A lone tyrosine supplies the only aromatic ring in the site examined here on ribosome-binding factor A from Ezakiella. It lies on a helix that also displays two lysines, next to a loop and a strand bearing a glutamate. The binder was a 114-residue nanobody (VHH), numbered sequentially rather than by an antibody convention. All structures and binding effects described here were computed, and none was measured.

Target sequence: MDRRRQERINAEIKKVIAGALRDMKDPNVSSLTSVTEVSITNDLSFCDVKFSILGNNKEKNKIIETLKNAEGYFKTKIAKSISIRQVPELRIMLDDSIEYADHINSILKTLNIKHNDDNPLDEIEDYSNGEKYQNDDDFGRE

Starting nanobody sequence: QVQLVESGGGLVQAEGSLRLSCLVSGDTDMDALLGWYRQAPGKQREFVARIIDERYIKYADSVRGRFTISKDNSKKTLYLQMGSLQPEDTAVYYCRLNGYRDYWGQGTQVTVSS

This is the structural model for those sequences.
Amino acid sequence: MDRRRQERINAEIKKVIAGALRDMKDPNVSSLTSVTEVSITNDLSFCDVKFSILGNNKEKNKIIETLKNAEGYFKTKIAKSISIRQVPELRIMLDDSIEYADHINSILKTLNIKHNDDNPLDEIEDYSNGEKYQNDDDFGRE
Amino acid sequence: QVQLVESGGGLVQAEGSLRLSCLVSGDTDMDALLGWYRQAPGKQREFVARIIDERYIKYADSVRGRFTISKDNSKKTLYLQMGSLQPEDTAVYYCRLNGYRDYWGQGTQVTVSS
Repeated sequence: MDRRRQERINAEIKKVIAGALRDMKDPNVSSLTSVTEVSITNDLSFCDVKFSILGNNKEKNKIIETLKNAEGYFKTKIAKSISIRQVPELRIMLDDSIEYADHINSILKTLNIKHNDDNPLDEIEDYSNGEKYQNDDDFGRE
Repeated sequence: QVQLVESGGGLVQAEGSLRLSCLVSGDTDMDALLGWYRQAPGKQREFVARIIDERYIKYADSVRGRFTISKDNSKKTLYLQMGSLQPEDTAVYYCRLNGYRDYWGQGTQVTVSS
């Protein structure tokens, strides 16, 4: 499969998964989760699907397990929406890097007044310049 | 809420045939990823076959050509037609439905005597 066709299939699968995600009846999943990357192998055997999830580590872990358990739902939507030779196995994984950037941008847009610091991948120490957030304690109520 | 009940297992001679059925009950439809898995004594559960619809069927290499997966949406039933059975096919066979959630049946025993 050439790169142009592969990129087109990736874009189509991404659209299908995004729509399927919005149609899920679990509002925590549909409101906090975005599909960020889709990458199918040349032989159509596997497709990597990355999701960004807003929330503390507990909520992210719960949502990513829900998404992994819904692999069949996503594969069924792909089968119905896209004409491909076979439906790939989905390798569903968390995309922390984009979620971190989106989290920062969302905070800056919402606050419109200050820069909040989040560590790139993991913790936030409350405070000073922007020490919240991160202790996921702000999200632990979820 | 969703339940899967397998039936049709039993004792059969080598080279024989069996048809397994899996009745899906509860508030779900058959527009999902359906499959059969099996677990022999002392081994891990392994994939046997899966179906989304007749366009998208997959078999484990060990059963390809001998087993046929199918479904009847009106009866909410998944089938596994097993032919040319060998003692190595002896296992508990489990039905799986993977949609919004992942559901498993309790299993049905298949024993193939030599």

Initially, the nanobody's CDR1 and CDR3 met the target helix running from Asn69 to Lys80, which includes that tyrosine, Tyr73. CDR2 reached across to the target's Ile84–Val87 loop and Glu89. Each variant was built on the working design, the best found up to that point.

The first variant carried Gly99→Asp in CDR3, where glycine had only grazed target Asn69, Ala70 and Tyr73. The prediction was a large regression from the starting design. Aspartate made no firm contact, the nanobody moved, and its Tyr56 lost hold of target Ala79 and the Ile84 backbone. In these surroundings, a charged side chain may have been hard to accommodate beside the helix.

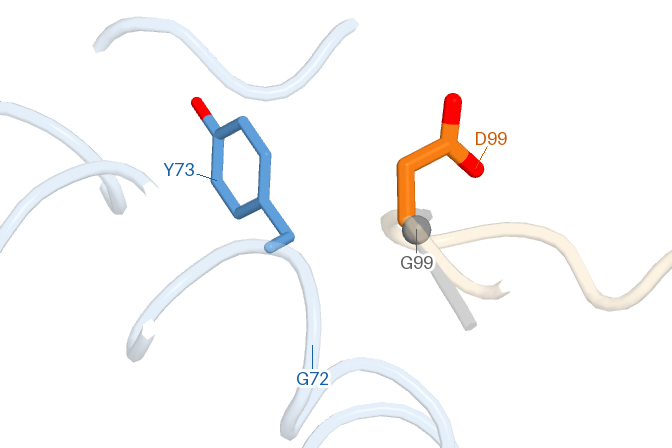
Gly99→Asp near target Gly72 and Tyr73, with the old side chain in gray, the new one in orange and target residues in blue. Only one of the repeated predictions is pictured each time, with dashes for its possible hydrogen bonds; a bond that most other predictions lack is treated as absent in the text.

Arg50→Leu + Arg101→Tyr replaced a CDR2 arginine that formed a salt bridge with target Glu89, close to the like-charged Lys75, and a CDR3 arginine that brushed Asn69. Modelled binding declined sharply, and the nanobody could not be placed reliably. Leucine cannot form that salt bridge, although either substitution could have been responsible.

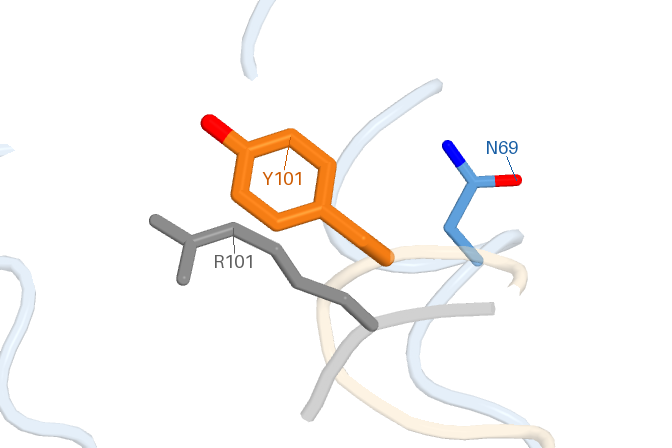
Arg101→Tyr near target Asn69, with the variant laid onto the earlier design's pose.

Asn98→Gln + Gly99→Asp altered the lightly engaged glycine and its CDR3 neighbour, which lay against target Gly72 and hydrogen-bonded to the backbone of Asn69 and Gly72. Predicted recognition was poorer than in the working design. The longer glutamine lost those bonds and the nanobody shifted, yet the decline was smaller than with Gly99→Asp alone, so it could not simply be blamed on glutamine.

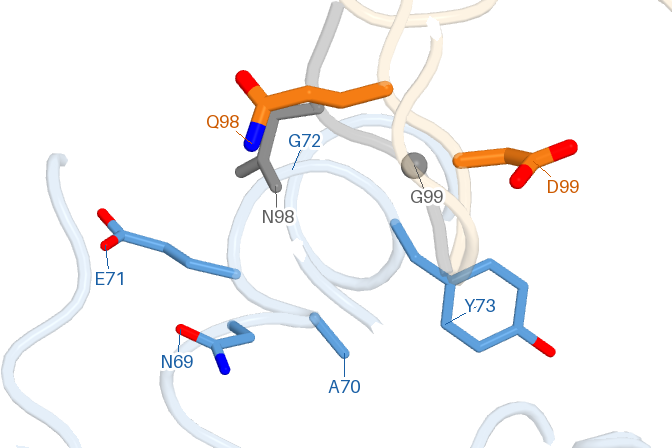
Asn98→Gln + Gly99→Asp beside the target stretch from Asn69 to Tyr73.

Tyr100→Val exchanged a CDR3 ring that rested on target Met24 and Tyr73. Introducing it raised the predicted affinity, and this variant became the working design. Valine kept the contact with Tyr73 but not with Met24. A compact hydrophobic group may have fitted beside the target's ring more easily than a second aromatic.

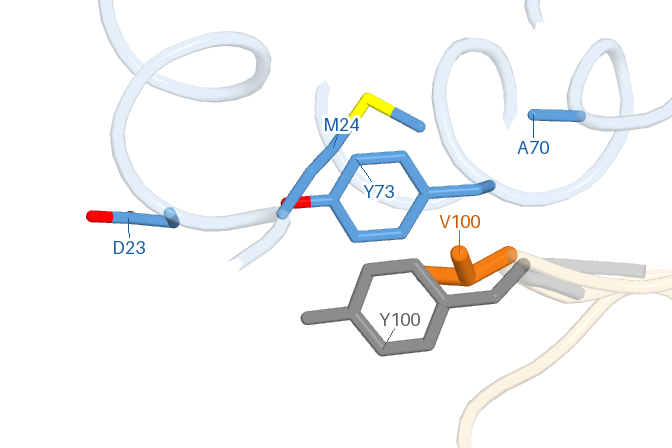
Tyr100→Val among target Asp23, Met24, Ala70 and Tyr73.

Tyr56→Arg changed a CDR2 residue that covered target Ala79, Gln86 and Val87 and hydrogen-bonded to the Ile84 backbone. The variant was predicted to engage the target less strongly than the working design. Arginine still reached Ala79 and Val87, but bonded to the backbone of Ala79 instead, and the salt bridge from binder Arg50 to target Glu89 disappeared. A flexible chain probably filled this surface less well than a flat ring.

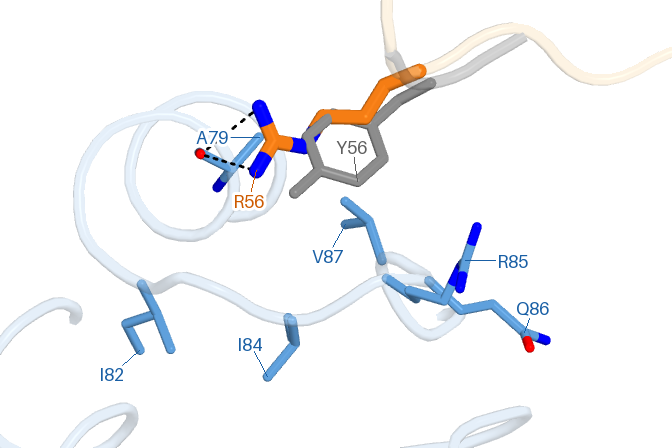
Tyr56→Arg beside target Ala79 and the loop from Ile82 to Val87.

Ala32→Leu enlarged a CDR1 residue that had scarcely reached target Thr76. The computed result was a steep regression. Leucine found target Tyr73, but the nanobody was displaced, separating its Leu33 from target Lys75 and its Tyr56 from target Ile84 and Gln86. The added bulk seemed to be accommodated at the expense of established contacts.

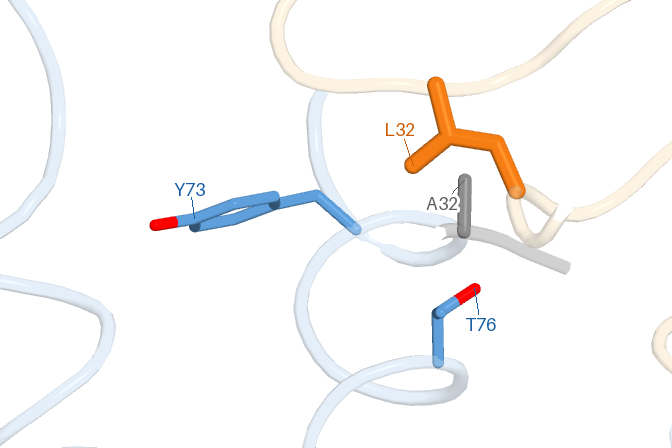
Ala32→Leu near target Tyr73 and Thr76.

Ile52→Val + Arg101→Ser shortened both a CDR2 residue nestled among target Lys75, Thr76, Ala79 and Val87 and the arginine at the edge of Asn69. The expected outcome for binding was a large decline, and no dependable arrangement of the complex emerged. Valine may have underfilled a central hydrophobic contact, but its effect was not separated from that of serine.

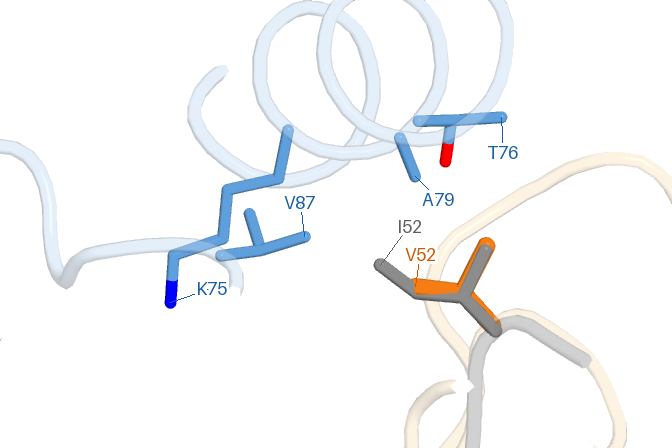
Ile52→Val among target Lys75, Thr76, Ala79 and Val87.

Asp31→Ser + Arg55→Thr removed a CDR1 carboxylate paired with target Lys80 and a CDR2 arginine hydrogen-bonded to the Ala79 backbone. Recognition was predicted to be far poorer, and the binding position was again uncertain. Short, neutral side chains could plausibly replace neither the charge pairing nor the long reach at this end of the helix.

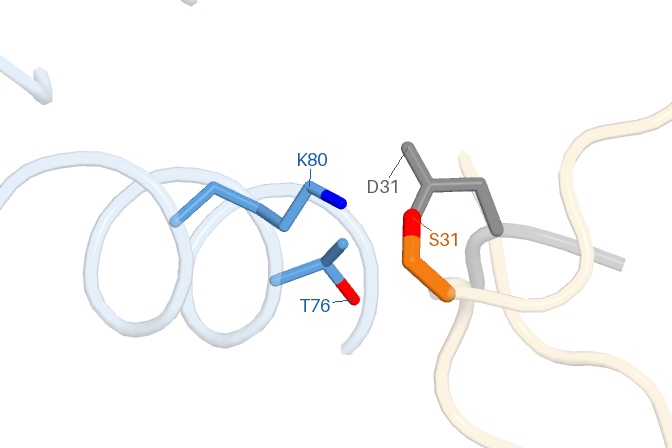
Asp31→Ser near target Thr76 and Lys80.

Tyr56→Asn + Val100→Tyr replaced the ring lying on the target loop and the valine against target Tyr73. The pair lowered the predicted affinity. Asparagine only skimmed Ala79 and Val87, whereas the restored tyrosine reached target Met24, Lys25 and Tyr73. Both substitutions may have contributed, since tyrosine had already compared unfavourably with valine at position 100.

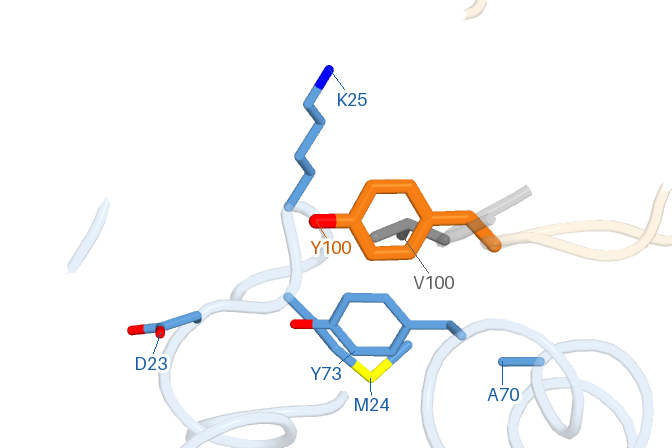
Val100→Tyr among target Asp23, Met24, Lys25, Ala70 and Tyr73.

Gly99→Asp + Asp102→Asn changed CDR3 residues with only glancing contacts, both near target Asn69. In the model, this variant engaged the target more strongly than the working design and replaced it. Asp99 formed a main-chain hydrogen bond with the backbone of target Tyr73, and binder Val100 gained Met24, although binder Ile52 drew away from Thr76 and Ala79. Asn102 remained peripheral. The contrast with the first variant suggested that aspartate depended on its context, perhaps the smaller residue at 100 or the removal of a nearby negative charge at 102.

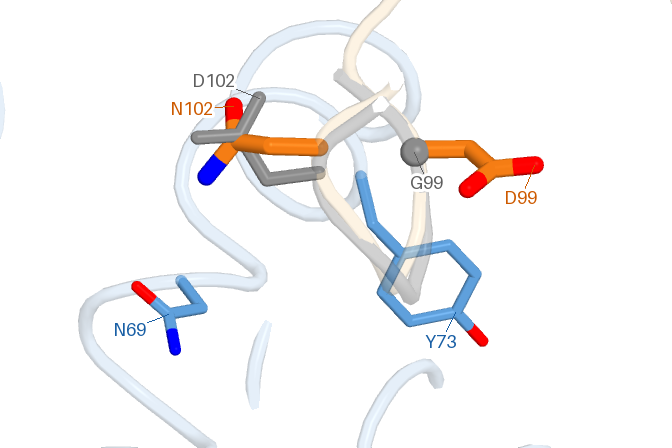
Gly99→Asp + Asp102→Asn near target Asn69 and Tyr73.

Asn98→Gln + Val100→Tyr altered the asparagine bonded to the target helix backbone and the valine now touching target Met24 and Tyr73. The prediction was a large regression. Glutamine kept the hydrogen bond to Asn69 but not to Gly72, and tyrosine added a contact with target Lys25. In CDR2, Ile52 lost target Val87, and Arg55 took over from Tyr56 at target Ala79 and Ile84. A bulkier CDR3 thus appeared to disturb distant parts of the interface.

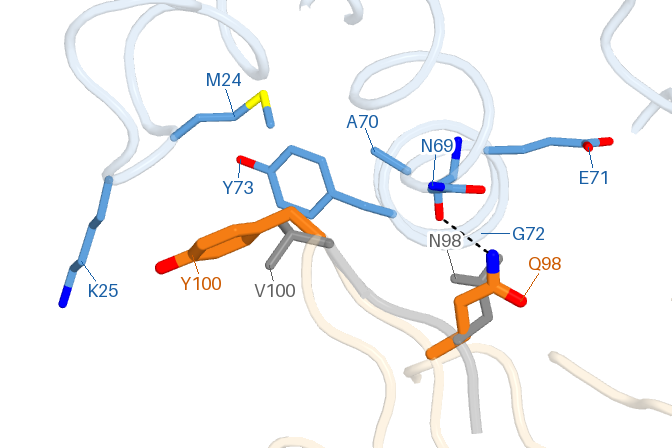
Asn98→Gln + Val100→Tyr beside target Met24, Lys25 and the stretch from Asn69 to Tyr73.

Asn98→Tyr + Asp99→Phe put aromatic rings at the CDR3 positions that hydrogen-bonded to the backbone of target Asn69, Gly72 and Tyr73. Computed binding fell markedly. The rings lay against Gly72 and Tyr73, respectively, but those hydrogen bonds vanished and the nanobody settled differently. Nonpolar contact was apparently a poor substitute for a close polar fit.

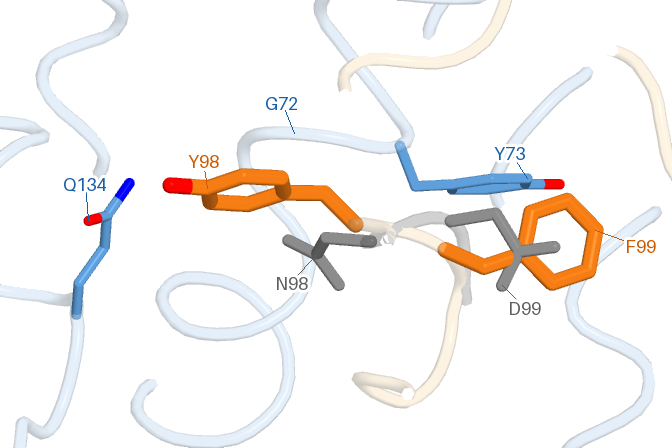
Asn98→Tyr + Asp99→Phe near target Gly72, Tyr73 and Gln134, with the old binder laid onto the new pose.

Asp53→Thr + Arg101→His replaced a CDR2 aspartate with no persistent target contact and the arginine bordering target Asn69. Predicted recognition improved, and both substitutions were carried forward. Threonine leaned against target Lys80, neighbouring binder Ile52 regained Thr76, and histidine stayed marginal. Threonine's methyl group may have suited the hydrocarbon stem of the lysine, though the gain could be assigned only to the pair.

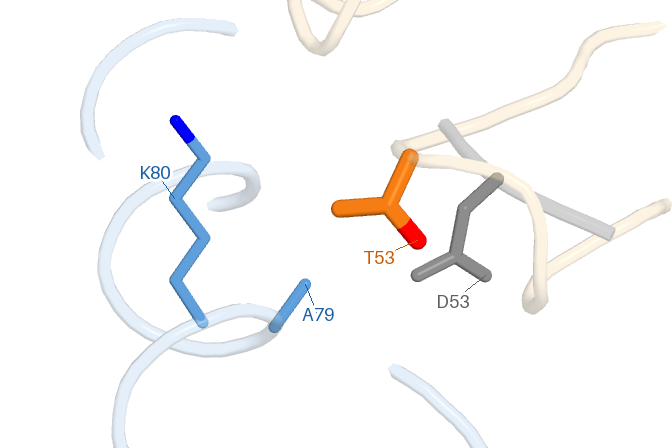
Asp53→Thr near target Ala79 and Lys80.

Ile52→Leu + Tyr56→Asp changed the isoleucine touching target Lys75, Thr76 and Val87 and the tyrosine spanning the adjacent loop. Together they lowered the expected affinity. Leucine exchanged Thr76 for Ala79. Aspartate retained Gln86 and bonded to the Val87 backbone, but gave up Ala79 and the Ile84 hydrogen bond. As with arginine and asparagine, the missing ring was a likely contributor.

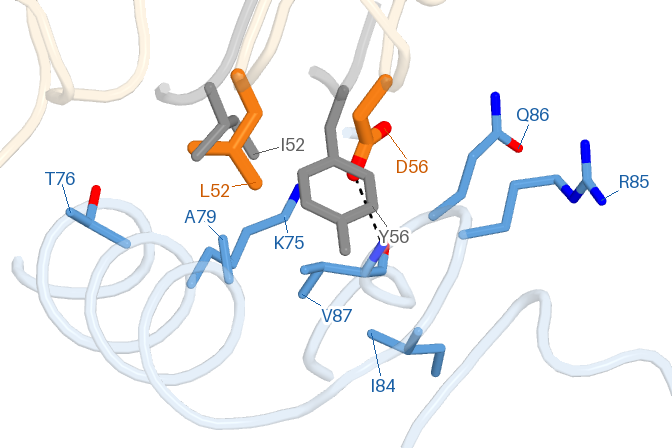
Ile52→Leu + Tyr56→Asp among target Lys75, Thr76, Ala79 and the loop from Ile84 to Val87.

Leu33→Ile + Arg55→Ser altered a CDR1 leucine lying over target Gly72 and an arginine that by then only brushed target Ile84. The variant was predicted to bind less strongly than the working design. Isoleucine touched Gly72 and Lys75, while serine had no lasting contact. The loss of a salt bridge that had formed between binder Asp29 and target Lys80, and of binder Ile52's contact with Thr76, may have outweighed the gains.

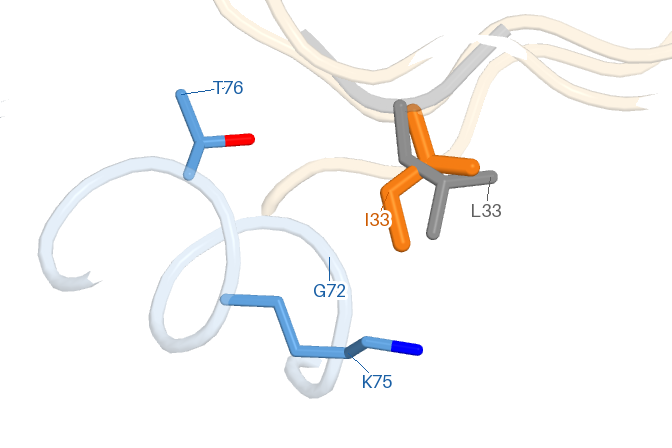
Leu33→Ile near target Gly72, Lys75 and Thr76.

Arg55→Ser was then made alone, removing the same light contact with target Ile84. The modelled result was a large regression, worse than when it was paired with Leu33→Ile. Serine made fleeting contact with target Arg85, Gln86 and Val87, and binder Asp31 gained a backbone hydrogen bond to target Thr76. These contacts did not explain the decline.

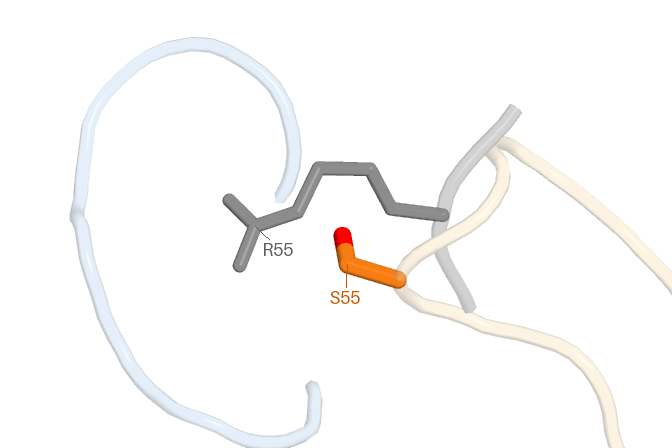
Arg55→Ser, with the old binder laid onto the new pose and no target residue close enough to be drawn.

Arg50→Ile removed a positive charge that still sat near target Lys75 but no longer formed a steady salt bridge with Glu89. Predicted binding declined. Isoleucine made no sustained contact, and binder Asp29 lost its pairing with target Lys80. Any relief of repulsion was apparently insufficient, perhaps because arginine helped to orient the nanobody.

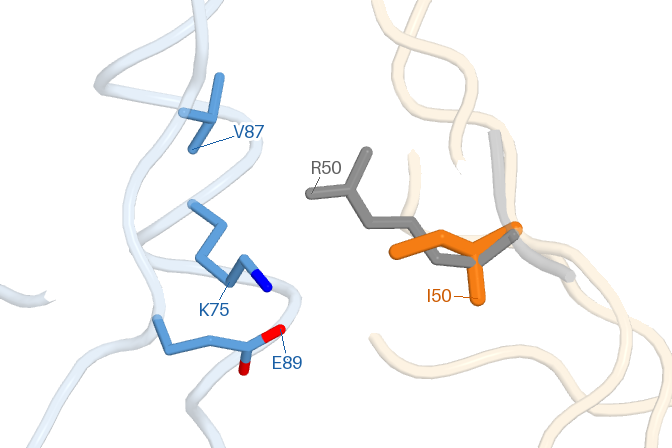
Arg50→Ile near target Lys75, Val87 and Glu89.

The best design overall therefore combined Asp53→Thr + Gly99→Asp + Tyr100→Val + Arg101→His + Asp102→Asn. It was predicted to bind far better than the starting nanobody, and its interface was modelled with confidence.

Final nanobody sequence: QVQLVESGGGLVQAEGSLRLSCLVSGDTDMDALLGWYRQAPGKQREFVARIITERYIKYADSVRGRFTISKDNSKKTLYLQMGSLQPEDTAVYYCRLNDVHNYWGQGTQVTVSS

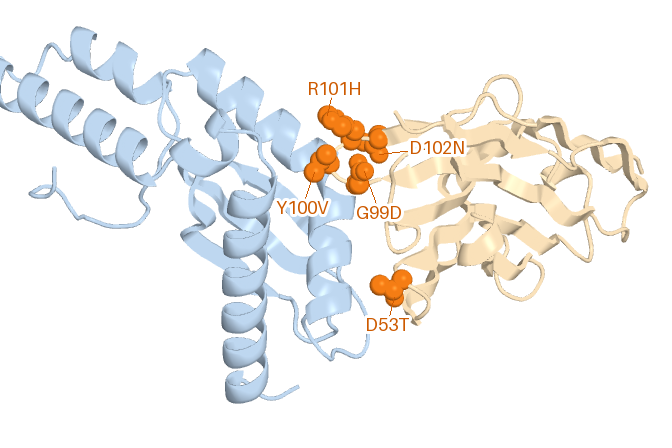
The final complex, with the target in pale blue, the binder in pale orange and side chains that differ from the start as orange spheres.

Taken together, the predictions favoured a compact CDR3 against the target's Asn69–Tyr73 stretch, with Asn98 and Asp99 hydrogen-bonding to the backbone and a small hydrophobic residue, Val100, meeting Met24 and Tyr73. Asp99 was favoured only in the company of Val100 and Asn102. Further along the helix, the preferred binder laid Leu33 over Gly72 and set the branched Ile52 against Lys75, Thr76 and Val87. It offered target Lys80 the carboxylates of Asp29 and Asp31 along with contact from Thr53. The target loop was best served by the ring and hydrogen bond of binder Tyr56, while binder Lys58 paired with target Glu89.

The predictions argued against added bulk at binder position 32, against restoring tyrosine at 100, and against replacing Tyr56 or Arg50 and Arg55, even though the arginines appeared to do little. Variants that enlarged Asn98 or altered Ile52 also fared worse, although neither position was changed alone. A new local contact was seldom favoured when it came at the cost of the existing fit to the helix and loop.